Designing a minibinder for 2-aminomuconate deaminase

This site on bacterial 2-aminomuconate deaminase poses a mixed chemical problem: its loops place nonpolar side chains beside charges and backbone groups. A binder must cover the former while leaving the latter with partners or water. All structures and binding effects here are computed estimates, untested by experiment.

Target sequence: MELTRTNYSSGAPLEEKTGYSRMVKVGPFIYIGGTTAVQPDGTVYGEGSAYEQTKYILEKLVNLLEKAGSKKEEVIKIKGYATDMKYAPEIAKAYSEIFHDIKPLFTVVGTHMLNRPTQLVELEVDAVIGSRVE

The 93-residue starting binder, and first lead: HPPPSPEVQNAEKSVAILERIIDAADAGDGDAVARLVGRLERQLADEPDKGVRQDAERLRKLADLYQRDPSYREAARAQAQGIINAHYFGPDQ

A model of the two together, with the target as the first chain:
């Protein structure tokens, strides 16, 4: 079986120098890179609030899925990185508001720091087009 | 390789100054960090990205603290590295 692959750009100024993608779609499979609460103007949404950051990140991820022809109901896995595990309840709260009935795989692990200190949460998402919960 | 765009060239200049700030912090030279932050501020004078401007202002504050108190070395270093990573390596918009 031959699958079509599309690499989606992040728009970052040095992206071509490093050689990475924001999202990769391979046939029905969608892989979204680590996503944080960065706004279009480069600032961080919800500073000091892992709940608000997670909510914003999930909105960005859902928008990306839609651009790739998918939707939140087709998410199979969400992996999170928190700069302190004390944030796990806040992350879970924001996650549950959207994914409670969809029940993807959900993992959160601690890490020392993300790209900058104001970024508390980073999420990765895998989805499969056509994988809706019946 | 095609020649880099004006946007890429400008980003590379800003990254080069930030790398020099990190090197100065690694050398324990708080006065050099403060001078190089001044150079960064001139490089960013017309920077349209609010996030870059805001993070550069945070770096200025940390550089000023570090110049007076050695315990701010890692915070200043991390702020400079954060600007490189968050704004030039891979923003996730």
């Amino acid at each position: 079986m031959e699958l079509t692959r599309t690499n989606y750009s992040s728009g970052a100024p040095l992206e071509e120098k490093t050689g990475y993608s924001r999202m990769v779609k391979v046939g029905p499979f969608i892989y979204i890179g680590g996503t944080t609460a960065v706004q279009p103007d480069g600032t961080v949404y919800g500073e000091g609030s892992a709940y608000e950051q997670t909510k914003y990140i999930l909105e960005k991820l859902v928008n990306l899925l839609e651009k790739a022809g998918s939707k939140k109901e087709e998410v199979i896995k969400i992996k999170g990185y928190a700069t302190d595990m004390k944030y796990a309840p806040e992350i879970a709260k924001a996650y549950s508001e959207i994914f409670h009935d969809i029940k993807p795989l959900f993992t959160v692990v601690g890490t020392h720091m993300l790209n900058r200190p104001t970024q508390l949460v980073e999420l990765e998402v895998d989805a499969v087009i056509g994988s809706r919960v019946e | 390789h095609p020649p880099p765009s004006p946007e890429v060239q400008n980003a590379e200049k800003s990254v080069a100054i930030l790398e020099r700030i990190i090197d100065a912090a690694d050398a324990g030279d708080g006065d050099a960090v403060a001078r190089l932050v001044g150079r960064l501020e001139r490089q960013l004078a017309d920077e349209p990205d609010k996030g870059v401007r805001q993070d550069a202002e945070r770096l200025r504050k940390l550089a000023d603290l570090y110049q007076r108190d050695p315990s701010y070395r890692e915070a200043a270093r991390a702020q400079a590295q954060g600007i490189i990573n968050a704004h030039y390596f891979g923003p996730d918009q």

1. Problem: What does G90E do in the binder's tail? Solution: Predicted binding is essentially unchanged, so the start remains the current lead. Like the glycine, Glu90 only grazes target Tyr20 and Asn115, and its charge finds no partner.

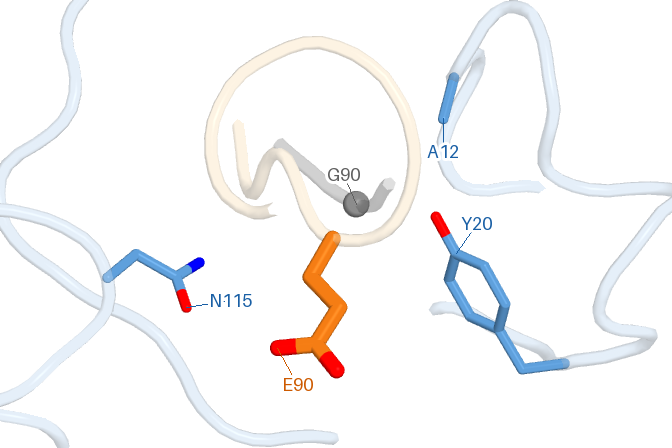
G90E, with the old residue gray, the new one orange, and target Ala12, Tyr20 and Asn115 blue. Each close-up shows one of several predicted models, with close polar atoms joined by dashes; the description keeps to bonds found in a majority of the models.

2. Problem: How does D49N, just before helix 3, fare? Solution: The design is predicted to bind more tightly and becomes the current lead. Both residues merely brush target Asp41 and Gly42, so the benefit may come from removing a negative charge near Asp41. Binder Phe89 also gains packing against target Lys17.

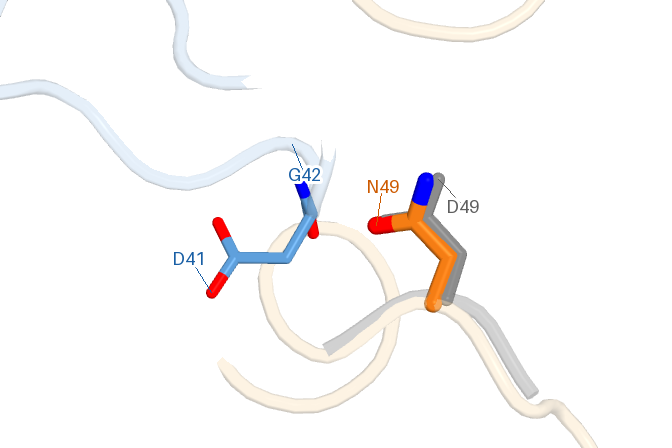
D49N beside target Asp41 and Gly42.

3. Problem: What follows from K50S in helix 3? Solution: Far weaker binding is predicted, and lysine stays. Lys50 rests against target Asp41 and Thr43 and shares a backbone hydrogen bond with Asp41. With serine, no reliable bound arrangement emerges, perhaps because it is too small and polar to supply that packing.

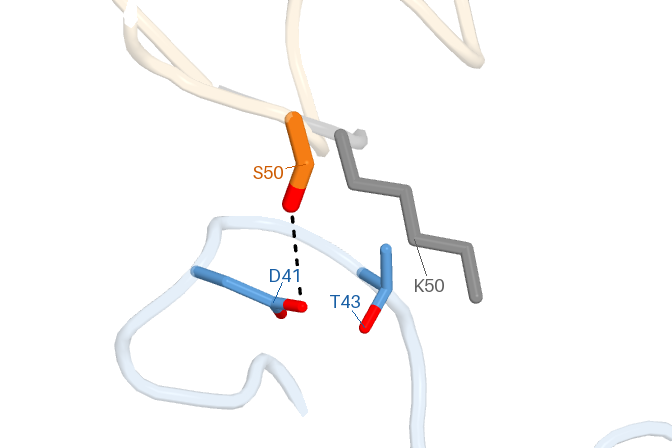
K50S with target Asp41 and Thr43.

4. Problem: Does V8Y in helix 1 matter? Solution: Modeled binding hardly moves, so valine remains. Tyrosine settles against target Leu14, which valine only skims, and binder Glu12 pairs with target Lys17. Binder Asp92 loses its hold on target Thr35 and Thr36, possibly offsetting those gains.

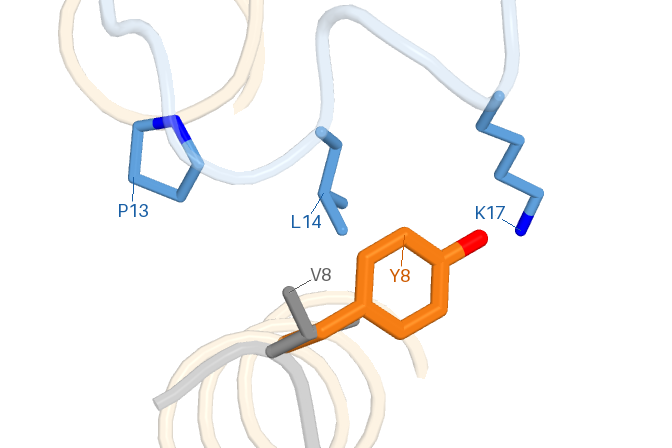
V8Y near target Pro13, Leu14 and Lys17.

5. Problem: What about K50M with F89Q in helix 4? Solution: This design is predicted to bind more weakly and is dropped. Met50 preserves lysine's contacts. Gln89 gives up phenylalanine's packing on target Leu14 and Lys17, and its backbone hydrogen bond moves from target Tyr20 to Thr18. Lost nonpolar contact is a plausible cause, though neither substitution is isolated.

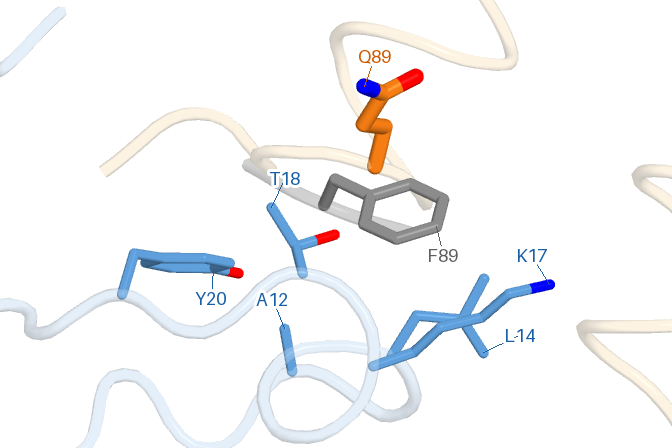
F89Q among target Leu14, Lys17, Thr18 and Tyr20.

6. Problem: What does G51K do in helix 3? Solution: Predicted affinity falls sharply, so glycine stays. Gly51 hydrogen-bonds to target Asp41, backbone to backbone, whereas the lysine design cannot be placed with confidence. Such a close approach probably leaves little room for a side chain.

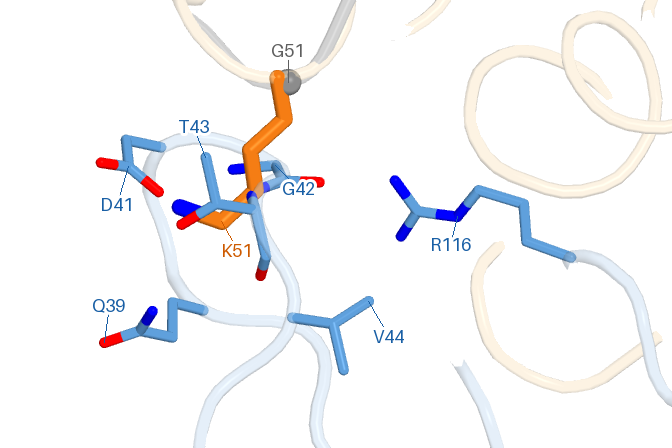
G51K laid onto the earlier pose, near target Asp41, Gly42 and Arg116.

7. Problem: How do N49S and K50V fare at the start of helix 3? Solution: Expected binding is about the same, and neither is kept. Ser49 adds a hydrogen bond to the backbone of target Asp41, while Val50 reproduces lysine's contacts. In this pairing, position 50 apparently needs no positive charge.

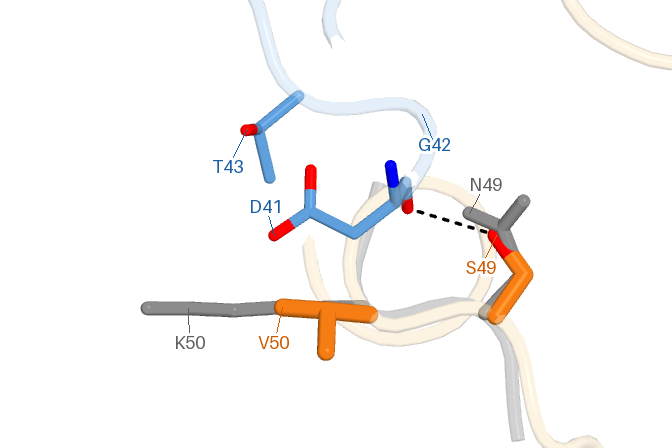
N49S and K50V beside target Asp41, Gly42 and Thr43.

8. Problem: What happens with Q93S at the binder's C-terminus? Solution: Computed binding holds level, and glutamine remains. Gln93 leans on target Ala12, while serine makes no lasting contact, suggesting that this packing contributes little.

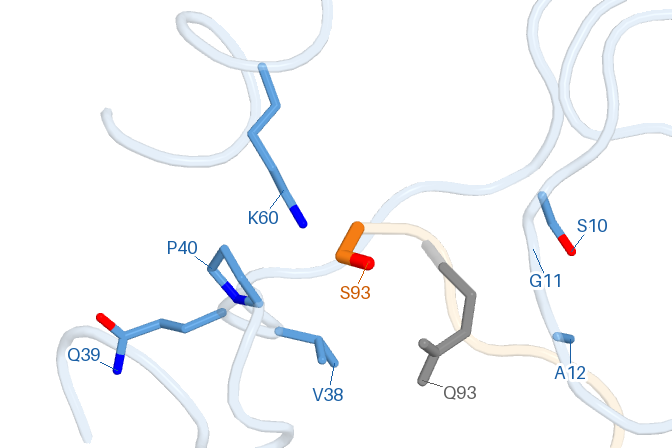
Q93S with target Ala12, Val38, Pro40 and Lys60.

9. Problem: What do G82D and N85D do in helix 4? Solution: The design is predicted to bind far more weakly and is discarded. Gly82 lies near target Asn115 and Arg116, and Asn85 packs against that asparagine; with the aspartates, no dependable complex emerges. Crowding or charge burial could be responsible, at either position.

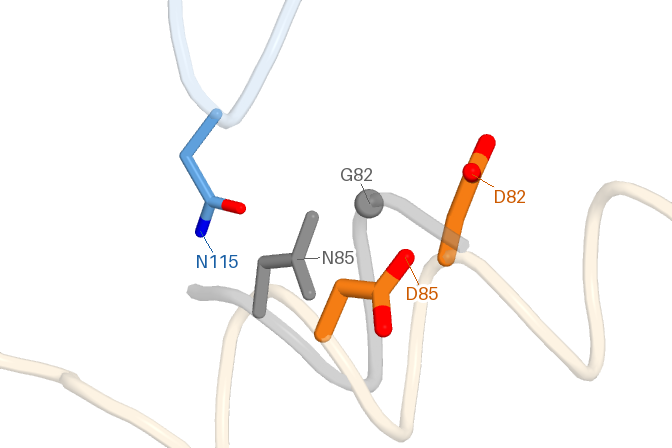
G82D and N85D with target Asn115.

10. Problem: How does K50R combine with D92A in the tail? Solution: Predicted affinity is similar, so the current lead stands. Arg50 adds a salt bridge to target Asp41. Ala92 forfeits salt bridges to target Arg22 and Lys60 and hydrogen bonds to Thr36, while binder Gln93 picks up contacts with both basic residues. Gains and losses may cancel.

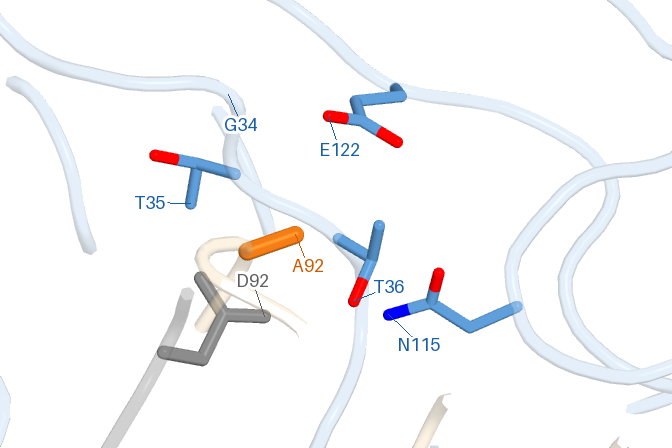
D92A near target Thr35, Thr36 and Asn115, with the old binder laid onto the new pose.

11. Problem: What comes of G90V in the tail? Solution: No clear change in binding is predicted, and valine is not adopted. This position's backbone hydrogen bond switches from target Tyr20 to Asn115. Binder Pro91 gains packing on target Ala12, but binder Tyr88 and Phe89 lose contacts with target Leu14, an apparently even trade.

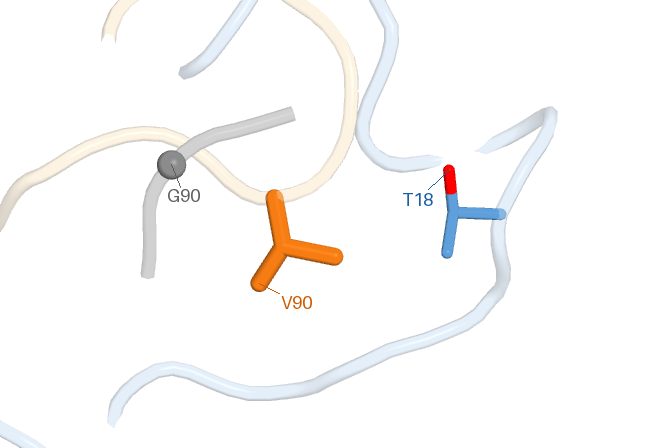
G90V with target Thr18, the old binder laid onto the new pose.

12. Problem: What about G51S together with F89L? Solution: Modeled binding is much weaker, and both are rejected. No trustworthy pose remains to show the fate of the Gly51 bond to target Asp41 or the Phe89 packing on target Leu14 and Lys17. G51K makes the lost glycine a suspect, but leucine may contribute.

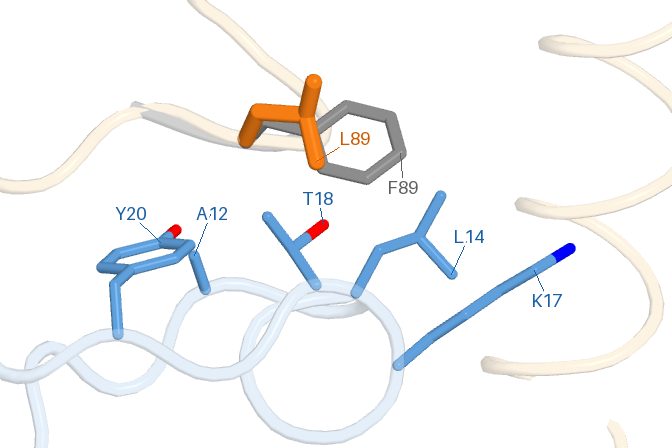
F89L among target Leu14, Lys17, Thr18 and Tyr20.

13. Problem: How do A86T in helix 4 and D92W fare? Solution: The pair is predicted to bind more weakly and is set aside. Thr86 adds a hydrogen bond to target Arg116, but Trp92 abandons aspartate's polar network and only grazes target Val38. Since alanine is tolerated at 92 alongside K50R, tryptophan's bulk or the threonine may also matter.

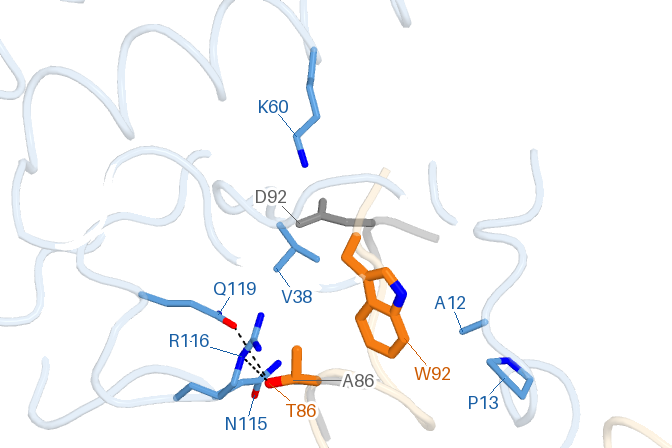
A86T and D92W with target Val38, Lys60 and Arg116.

14. Problem: What does Y88L do in helix 4? Solution: Tighter binding is predicted, making this the current lead. Leucine keeps the packing on target Leu14, and its backbone bonds to target Tyr20 instead of Leu14. Binder Glu7, Ala78 and Asn85 gain contacts with target Pro13, Met113 and Asn115, respectively, while binder Ala86 and His87 release target Arg116. The smaller side chain may let the binder reseat.

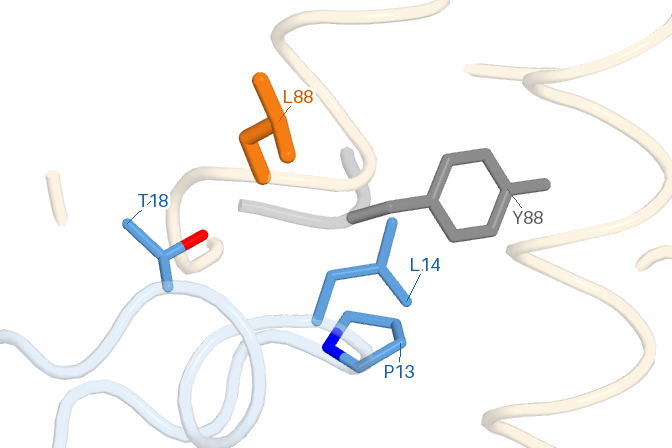
Y88L beside target Pro13, Leu14 and Thr18.

15. Problem: What follows from A11V in helix 1 plus Q93M? Solution: Expected affinity stays level, and neither is carried forward. Val11 reaches target Pro13 as well as Leu14. Met93 packs against target Tyr20, where glutamine makes a hydrogen bond. The tail exchanges several partners without evident benefit.

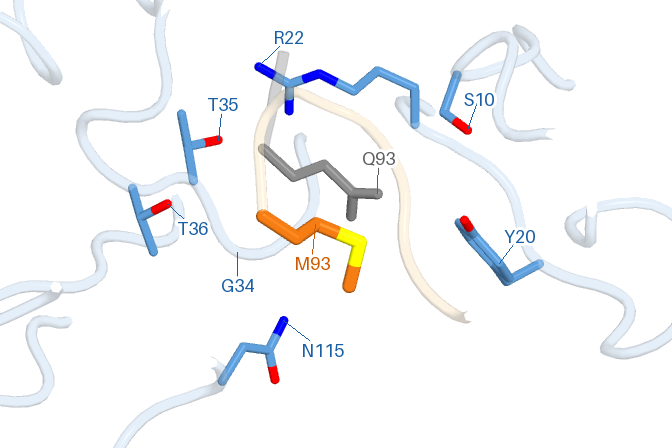
Q93M near target Tyr20, Arg22, Thr36 and Asn115.

16. Problem: How does H87F in helix 4 combine with G90E? Solution: The design is predicted to bind more tightly and takes over as the current lead. Phe87 keeps the backbone bond to target Leu14 and adds nonpolar packing on Pro13 and Leu14. Glu90 trades glycine's bond to target Tyr20 for packing on target Val38, hydrogen bonds to Asn115 and Gln119, and a salt bridge to Arg116. G90E alone is neutral in the starting design, so its value may depend on its neighbors, or Phe87 may supply the gain.

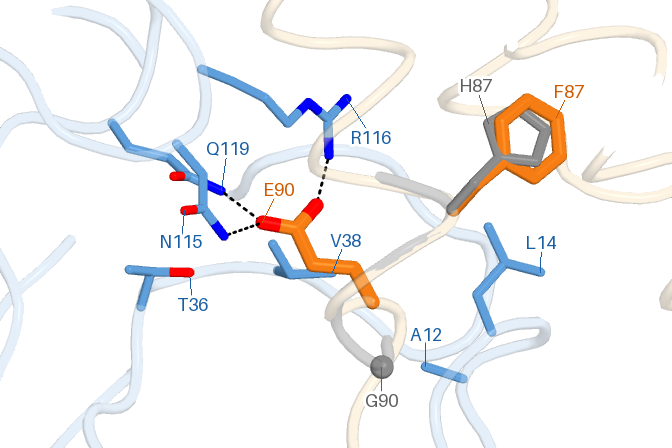
H87F and G90E with target Leu14, Val38, Asn115, Arg116 and Gln119.

17. Problem: What happens with G51Q and F87Y? Solution: Computed affinity drops steeply, and the current lead stands. Tyr87 retains phenylalanine's contacts, but Gln51 presses on target Asp41 and Gly42 without the backbone bond. Binder Arg58 also loses its salt bridge to target Glu47. A side chain at 51 probably displaces helix 3, although the substitutions are not separated.

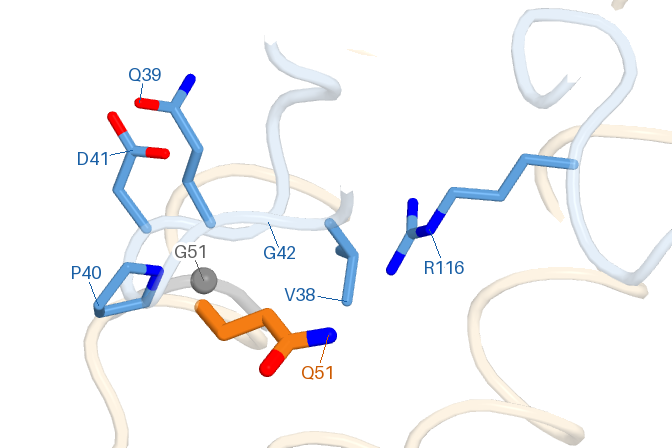
G51Q near target Asp41, Gly42 and Arg116, with the old binder laid onto the new pose.

18. Problem: What do L18A in helix 1 and R39E in helix 2 do? Solution: Predicted binding tightens, and both are kept. Neither position touches the target steadily before or after, so the contacts do not explain this result.

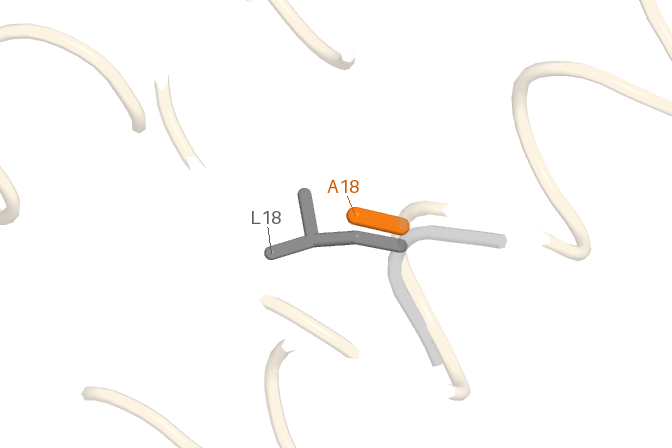
L18A, with no target residue close enough to draw.

The best design carries L18A, R39E, D49N, H87F, Y88L and G90E. Its interface is modeled with confidence, and it is predicted to bind far more tightly than the start.

Final sequence: HPPPSPEVQNAEKSVAIAERIIDAADAGDGDAVARLVGELERQLADEPNKGVRQDAERLRKLADLYQRDPSYREAARAQAQGIINAFLFEPDQ

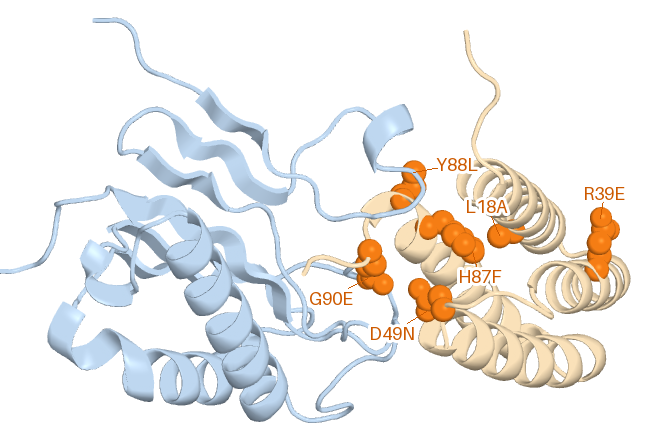
The final complex, with the target pale blue, the binder pale orange and the substituted side chains as orange spheres.

The predictions favor nonpolar side chains over target Pro13 and Leu14, supplied by binder Ala11, Phe87 and Leu88, with Phe89 against target Tyr20 and Asn115. In the tail, acids fit well: Glu90 pairs with target Arg116 and Asp92 with target Lys60, though Asp92 appears replaceable in some settings.

Beside target Asp41, they favor an uncharged binder residue at 49, enough side chain to pack at 50, and glycine at 51. Binder Asp55 and Arg58 add salt bridges to target Arg116 and Glu47, and binder Asn85 holds target Asn115. They disfavor serine at 50, side chains at 51, paired aspartates at 82 and 85 and, less certainly, glutamine at 89 or tryptophan at 92.